Designing a helical minibinder against a YlbF family regulator

The site on this YlbF family regulator from Bacillota posed a problem of mixed chemistry. Its helices displayed phenylalanine, leucine and methionine among glutamines and acidic residues, so a binder had to cover greasy surface while accommodating the polar groups beside it. The structures and outcomes here were all computed, and no affinity measurement backs any of them.

The target sequence: MGVQKKAEDLANAIMNSPEYKRLINSRDQIKNHEAAKVMLRDFQEKQGELQQQQMEGNPITPEQEGELQKLFGVISINPYIRELFEAEFAFSGLMMQVNDILSKILDVADEDEDEEEEEPKLEVPKKRILIPGQDN

The starting binder, a minibinder of 71 residues: SESERARTIRKMIKRVAEMLKDGGDPSAIFVRLMIIHQLIRRGMDPNSPELRKLFKMVYKLMKMYYELVDQ

Here is the predicted structure of the unmutated complex.
């Protein structure tokens, strides 16, 4: 049983996963809801503008970040939009888990996943000398 | 630059982690996590080891968020 056959079996399992089905359904629901489509488009256009700015070498400013957060907060009240973003995140999580399994089993693939960053799994500020009440 | 984008994302992750520890507003935490995820998804080299590591951090924070709102 070859590697290609097993890869196809994996792909089929992914397509049958709850995460994939949720993602596809969330996209279908938005297609049938004009207000959600318009709101999503407006957000994606703003996102695209900021992405283009970054590609041109101009960092996103704190003010631009705040504007994007405010816009997302408004549109995420729409349940179809919220579901889309949650479904996309859940599917990304599934794919991360698949990649982690492969990396751990192969034990050669990804030093960056298991290295020096391990100790604080949840990144707290890496200040050189930390006195918690003292702003650095 | 890929390094500059990763540094920006890392700062945003740090901010969310602080909000989770300090009991920040769950709605604000959700919005920030979703924005970070969208920035990772779009315009990023999918083979970047650093960006994959950053997504692992975001995923862990999202699990903490769901635990917070389920309580």
């Amino acid at each position: 049983m070859g590697v290609q056959k097993k890869a196809e079996d994996l792909a089929n399992a992914i397509m049958n996963s709850p995460e994939y089905k949720r993602l596809i359904n969330s996209r279908d629901q938005i297609k049938n809801h004009e207000a959600a489509k318009v709101m999503l488009r407006d957000f994606q256009e703003k996102q695209g503008e900021l992405q283009q700015q970054q590609m041109e070498g101009n960092p996103i400013t704190p003010e631009q970040e705040g504007e994007l957060q405010k816009l997302f907060g408004v549109i995420s009240i729409n349940p179809y939009i919220r579901e889309l973003f949650e479904a996309e995140f859940a599917f990304s999580g599934l794919m991360m888990q698949v990649n982690d399994i492969l990396s751990k089993i192969l034990d050669v693939a990804d030093e960056d996943e298991d290295e020096e960053e391990e100790e604080p799994k949840l990144e707290v500020p890496k200040k050189r000398i930390l006195i918690p009440g003292q702003d650095n | 630059s890929e390094s500059e984008r990763a540094r920006t994302i890392r700062k945003m992750i740090k901010r969310v982690a602080e909000m989770l520890k300090d009991g920040g507003d769950p709605s604000a935490i959700f919005v920030r996590l979703m924005i970070i995820h969208q920035l990772i998804r779009r315009g990023m080299d999918p083979n970047s080891p650093e960006l994959r590591k950053l997504f692992k951090m975001v995923y862990k924070l999202m699990k903490m968020y769901y635990e917070l709102v389920d309580q």

The binder's second helix lay across the target's Leu68, Phe72, Phe85 and Phe89, while its third ran past Phe89 and Met96. Each trial was made on, and compared with, the best design up to that point, called the template.

Trial 1 changed methionine 34 to tyrosine, histidine 37 to glycine, proline 49 to tyrosine and methionine 64 to tyrosine, and was far inferior by the score. In the second helix, the binder's Met34 had touched the target's Phe72, Phe85 and Phe89. Tyrosine gave up Phe89 and hydrogen bonded to Glu88. Glycine erased the binder's His37 contacts with the target's Glu88, Phe89 and Ser92, and may have weakened the helix. The other edited positions had no lasting contacts, and no single edit could be blamed.

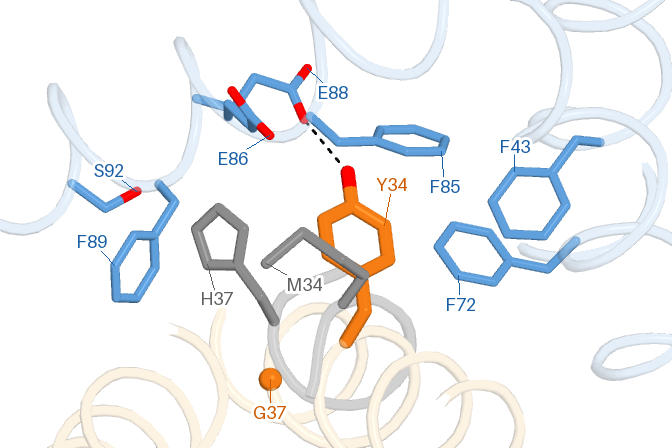
Methionine 34 to tyrosine and histidine 37 to glycine near the target's Phe85, Glu88 and Phe89, with old side chains gray, new ones orange and target residues blue. Dashes in these pictures mark polar contacts in a single prediction; the text follows the consensus of the predictions, so the two can differ.

Trial 2 combined methionine 12 to arginine, isoleucine 35 to phenylalanine, glutamine 38 to phenylalanine and tyrosine 59 to glutamine. The result was superior by the score and became the template. In the first helix, the binder's Arg12 replaced simple contact with the target's Glu65 by a salt bridge, adding a hydrogen bond to Gln69. The binder's Phe35 kept the target's Leu68, Gln69 and Phe72 but lost Phe43. Its Phe38 left the target's Phe85 and Glu88 for Phe43, Gln47, Leu68 and Phe72, while its Gln59 retained only Phe89. Complementary charge and aromatic packing plausibly outweighed the losses, though the credit belonged to the set.

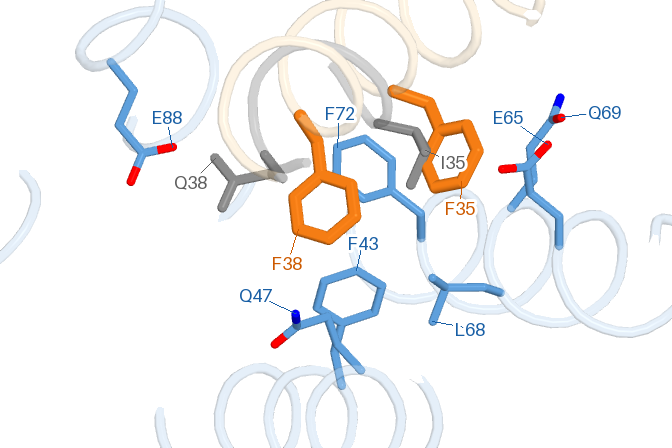
Isoleucine 35 to phenylalanine and glutamine 38 to phenylalanine beside the target's Phe43, Leu68 and Phe72.

In trial 3, histidine 37 to phenylalanine and phenylalanine 55 to serine gave a far inferior score. The binder's Phe37 kept histidine's neighbors but could not hydrogen bond to the target's Ser92. In the third helix, the binder's Phe55 had covered the target's Phe89, Ser92, Gly93 and Met96, whereas serine reached only Met96. Glycine leaves room on a helix face for a broad ring, and serine probably left that space unfilled.

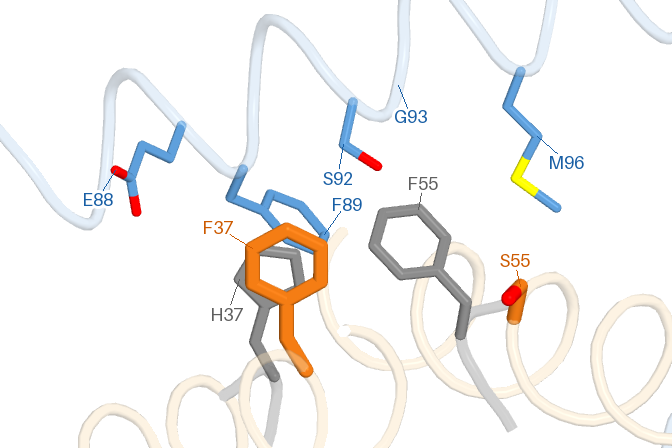
Histidine 37 to phenylalanine and phenylalanine 55 to serine against the target's Phe89, Ser92, Gly93 and Met96.

Trial 4 took phenylalanine 35 to glutamate and phenylalanine 38 to alanine, and also proved far inferior. The binder's Glu35 touched only the target's Phe72, and its Ala38 held no persistent contact. Stripping both rings from a hydrophobic patch and placing a carboxylate there was the likely cost.

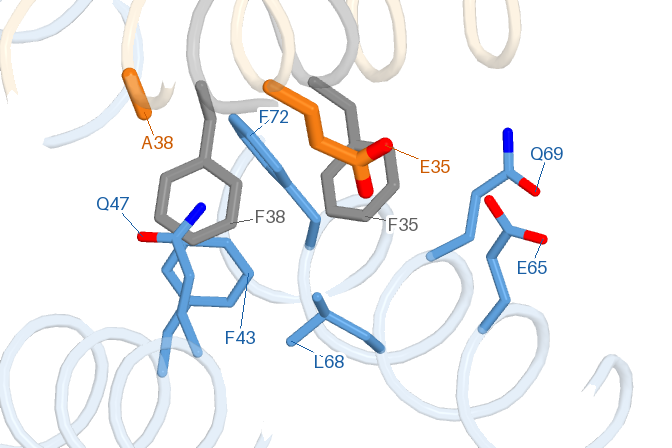
Phenylalanine 35 to glutamate and phenylalanine 38 to alanine near the target's Phe43, Leu68 and Phe72.

Glutamate 18 to arginine and phenylalanine 30 to lysine made trial 5, which the score rated far inferior to the template. Binder position 18 stayed clear of the target. In the second helix, the binder's Phe30 had rested against the target's Arg82 and Glu86. Lysine formed a salt bridge with Glu86 but lost Arg82, so the new ion pair apparently did not replace what the ring supplied.

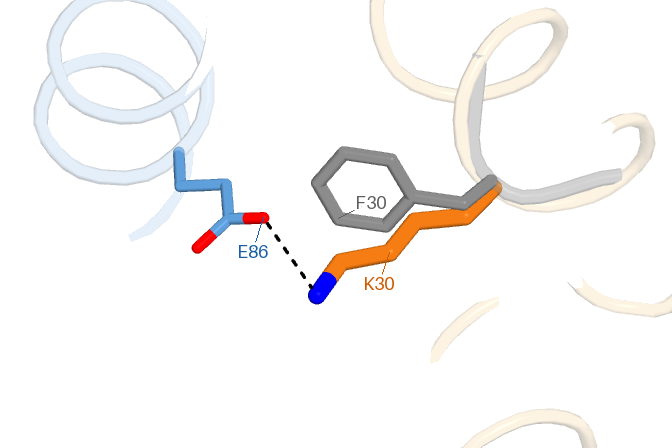
Phenylalanine 30 to lysine beside the target's Glu86, with the old binder laid onto the new pose.

Trial 6 paired lysine 14 to leucine with phenylalanine 30 to methionine and came out inferior. Binder position 14 made no lasting contact either way. The binder's Met30, like lysine, kept the target's Glu86 and lost Arg82. A flat ring may have suited the long arginine side chain better than either flexible replacement.

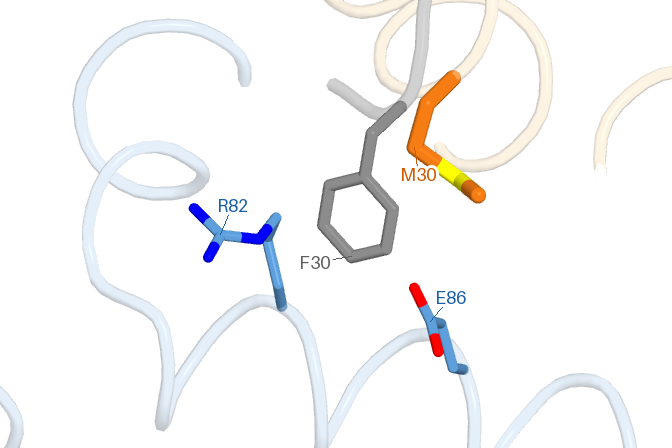
Phenylalanine 30 to methionine next to the target's Arg82 and Glu86.

With arginine 32 to leucine and arginine 52 to leucine, trial 7 was inferior by the score. Binder position 32 merely grazed the target's Gln69 before and after. In the third helix, the binder's Arg52 had lain against the target's Met96, while the shorter leucine only brushed Met96 and Asn99. Lost reach may have mattered, as may removing two positive charges opposite an acidic target.

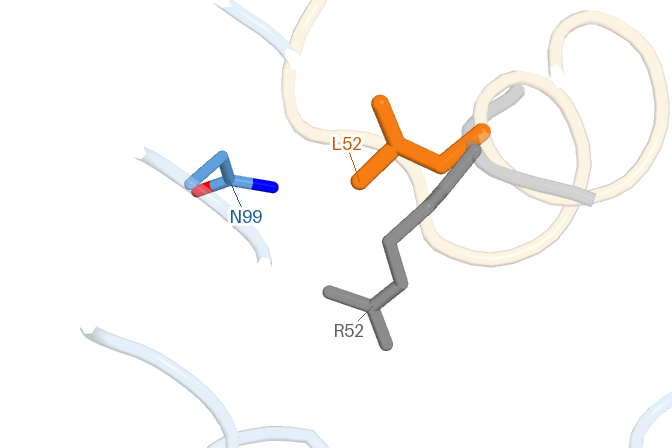
Arginine 52 to leucine near the target's Asn99, with the old binder superimposed on the new pose.

Trial 8 changed valine 31 to threonine, histidine 37 to threonine, phenylalanine 38 to leucine and tyrosine 66 to arginine, for a far inferior score. The binder's Thr37 kept only the target's Phe89, losing Glu88 and the hydrogen bond to Ser92, and its Leu38 no longer reached Leu68. Binder position 31 moved from the target's Gly73 to Phe72, and position 66 lost a hydrogen bond to Glu86. The damage could have come from several of these losses together.

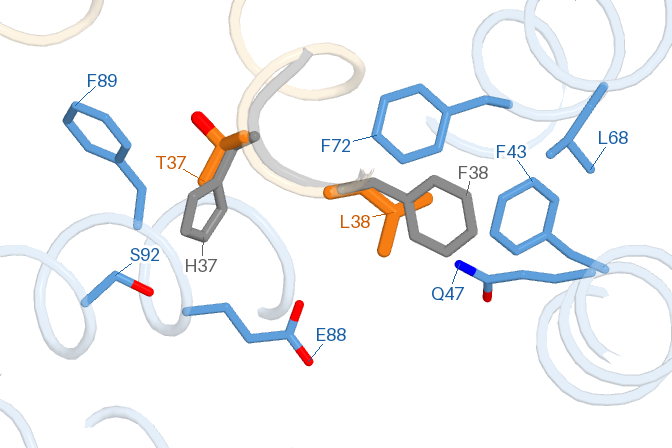
Phenylalanine 38 to leucine and histidine 37 to threonine among the target's Leu68, Phe72, Phe89 and Ser92.

Trial 9 brought together arginine 12 to asparagine, glutamate 18 to phenylalanine, methionine 34 to valine and lysine 56 to isoleucine. It was far inferior. The complex could not be modelled reliably, so new contacts were unknown. The edits removed binder side chains that had formed salt bridges with the target's Glu65 and Asp100, and shortened the one lying among its Phe72, Phe85 and Phe89.

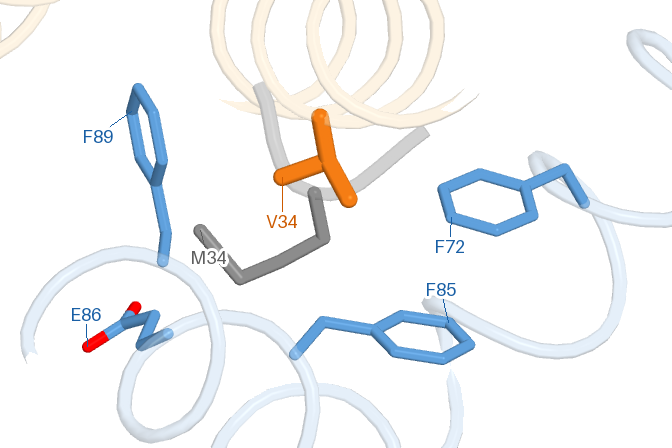
Methionine 34 to valine with the target's Phe72, Phe85 and Phe89.

For trial 10, phenylalanine 35 to leucine and phenylalanine 55 to methionine produced an inferior score. The binder's Leu35 lost the target's Leu68, and its Met55 held only Met96. Both replacements were hydrophobic, which suggested that size and shape mattered as well as greasiness in at least one of these places.

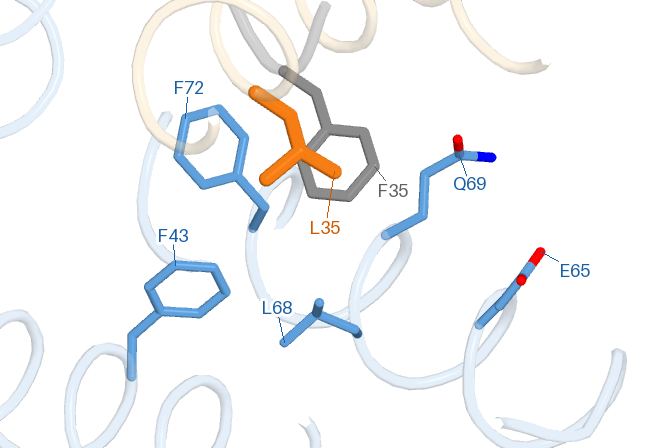
Phenylalanine 35 to leucine beside the target's Leu68, Gln69 and Phe72.

Trial 11, phenylalanine 35 to tyrosine with tyrosine 66 to arginine, scored about level with the template, which stayed in place. The binder's Tyr35 lost the target's Leu68 but kept Gln69 and Phe72 and hydrogen bonded to Glu65. Its Arg66 again gave up the hydrogen bond to the target's Glu86. Either both edits were tolerated or their effects cancelled.

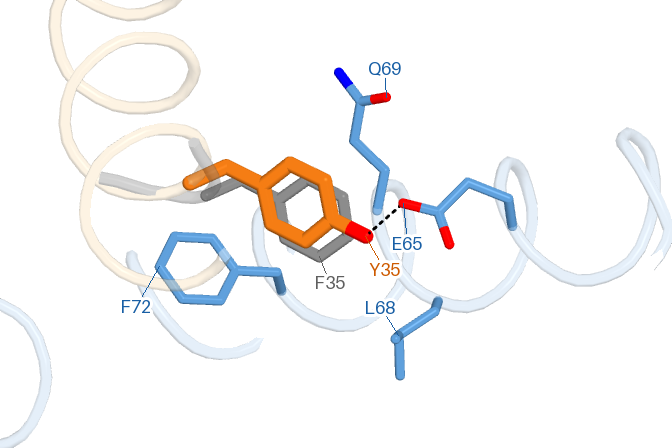
Phenylalanine 35 to tyrosine near the target's Glu65, Gln69 and Phe72.

Arginine 5 to histidine and lysine 21 to asparagine, in trial 12, left the score essentially unchanged. Both sat in the binder's first helix. Position 5 lost a faint contact with the target's Gln54, and position 21 gained faint ones with Lys127 and Arg128, so neither seemed to bear much load.

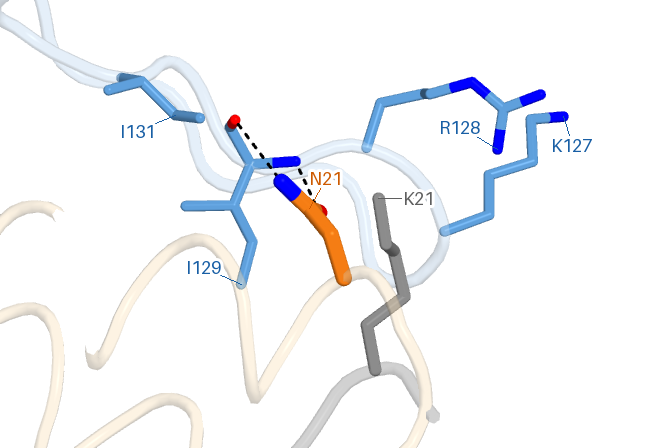
Lysine 21 to asparagine near the target's Lys127 and Arg128.

Trial 13 changed glutamate 18 to glutamine, arginine 32 to leucine, arginine 41 to lysine and leucine 51 to methionine, and was comparable to the template by the score. The binder's Lys41 lost arginine's salt bridge with the target's Glu88 and just skimmed Ser92, so that bridge looked dispensable. The other positions had marginal contacts at most. Tolerance of the binder's Leu32 here pointed toward position 52 as the trouble in trial 7.

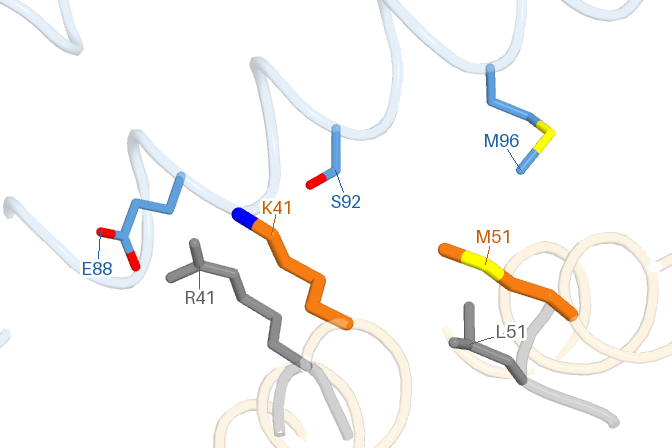
Arginine 41 to lysine and leucine 51 to methionine near the target's Glu88, Ser92 and Met96.

In trial 14, arginine 5 to isoleucine, histidine 37 to phenylalanine, lysine 53 to glutamate and phenylalanine 55 to serine were together far inferior. Binder positions 5 and 53 made only glancing contacts. As in trial 3, the hydrogen bond to the target's Ser92 and most packing at binder position 55 vanished, probably the main cause. The binder's Lys56 also lost its salt bridge with the target's Asp100.

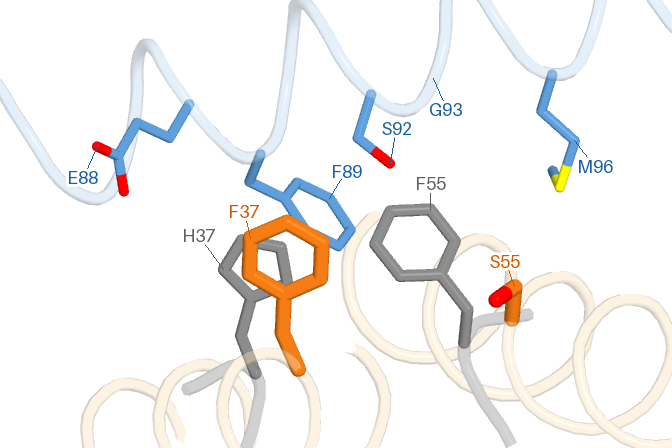
Histidine 37 to phenylalanine and phenylalanine 55 to serine facing the target's Glu88, Phe89, Ser92 and Met96.

Trial 15 tested glutamate 18 to serine and phenylalanine 55 to glutamine, and the score was inferior. Binder position 18 remained out of contact, while Gln55 only grazed the target's Ser92 and Met96. As the pose shifted, the binder's His37 lost its hydrogen bond to the target's Ser92 and its Arg41 lost the bridge to Glu88. The ring at 55 may therefore have helped seat the neighboring helix.

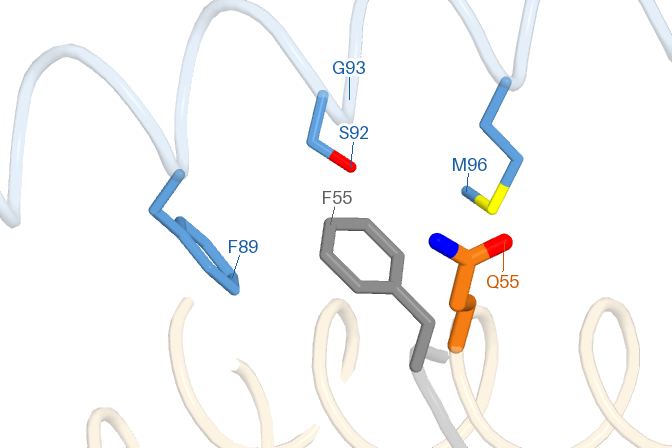
Phenylalanine 55 to glutamine over the target's Phe89, Ser92, Gly93 and Met96.

Trial 16 made glutamate 18 to arginine and methionine 57 to glutamine, with no appreciable change in score. The binder's Arg18 came into slight contact with the target's Arg128, and position 57 stayed unengaged. This made the edit at binder position 30 the likelier culprit in trial 5.

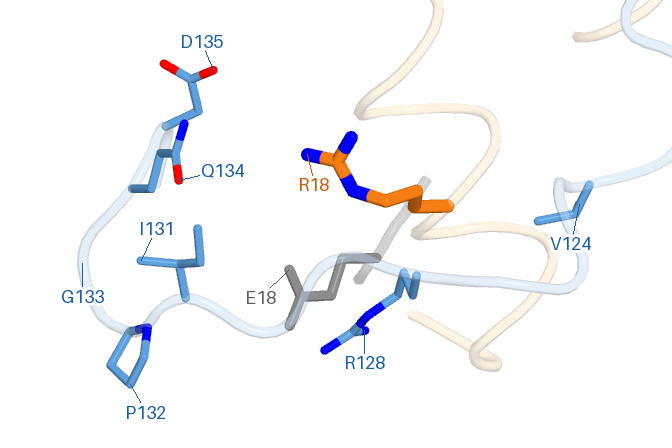
Glutamate 18 to arginine near the target's Val124 and Arg128.

Methionine 57 to valine and methionine 62 to isoleucine left trial 17 inferior by the score. Binder position 62 still touched the target's Phe89 and position 57 still had no stable partner, so the contacts did not explain the drop. Both new residues were beta-branched, which might have suited the third helix less well.

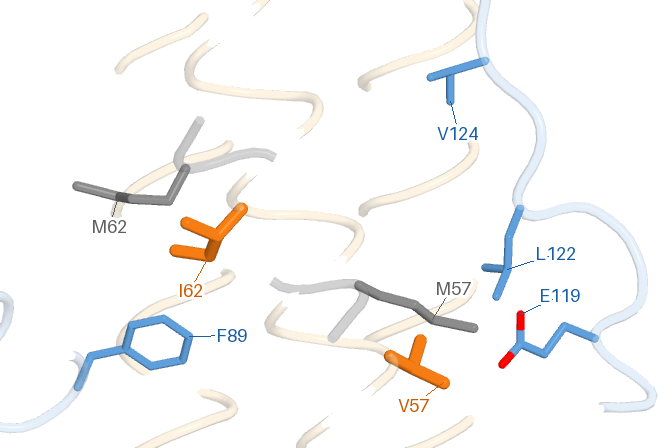
Methionine 57 to valine and methionine 62 to isoleucine with the target's Phe89, Glu119 and Leu122.

Trial 18 changed arginine 42 to leucine and glycine 43 to glutamine, and this design was superior by the score, replacing the template. At the end of the second helix, the binder's Arg42 had hardly touched the target's Gln47, whereas leucine settled against Gln51. The binder's Gln43 added light contacts with the target's Gln54, Ile60 and Glu65, and its Val31 moved from Gly73 to Phe72 and Ser76. Closer packing or a steadier helix end could have helped, but the two edits were never separated.

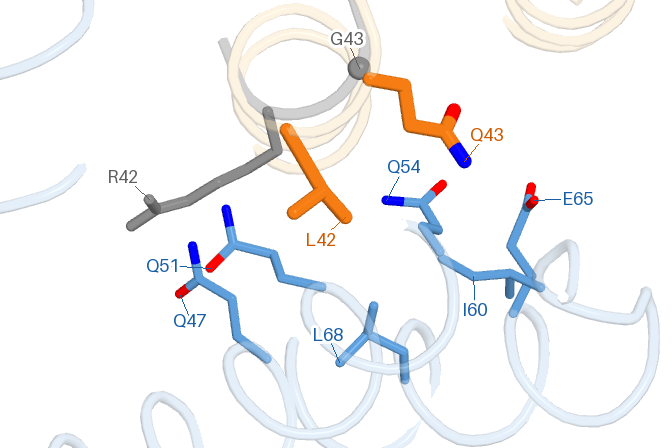
Arginine 42 to leucine and glycine 43 to glutamine near the target's Gln47, Gln51, Gln54 and Ile60.

The best design overall carried the edits of trials 2 and 18. It was far superior to the start by the score, with a confidently predicted interface.

Its sequence: SESERARTIRKRIKRVAEMLKDGGDPSAIFVRLMFIHFLIRLQMDPNSPELRKLFKMVQKLMKMYYELVDQ

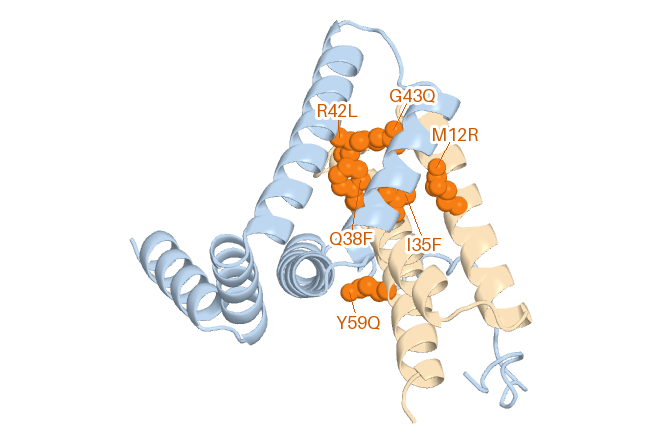
The whole final complex, with the target pale blue, the binder pale orange and side chains that differ from the start as orange spheres.

The predictions favored a broad, largely aromatic face on the binder's second and third helices, although every trial bundled edits and individual roles remained inferences. That meant Phe35 (or possibly tyrosine) and Phe38 over the target's Leu68 and Phe72 patch, Phe55 over its Phe89, Gly93 and Met96, and Phe30 against its Arg82 and Glu86. Flexible Met34 fitted among the target's phenylalanines, and the binder's His37 offered both packing and a hydrogen bond to the target's Ser92.

Around that core, the favored design had long positive side chains facing acids, with the binder's Arg12 at the target's Glu65 and its Arg52 and Lys56 at Asp100. It also had Leu42 and Gln43 beside the target's glutamine-rich stretch. Binder positions 5, 18, 21 and 32 appeared more forgiving. The predictions argued against trading the core rings for small, charged or even aliphatic side chains, giving up histidine at 37, or introducing beta-branched residues at 57 and 62 together.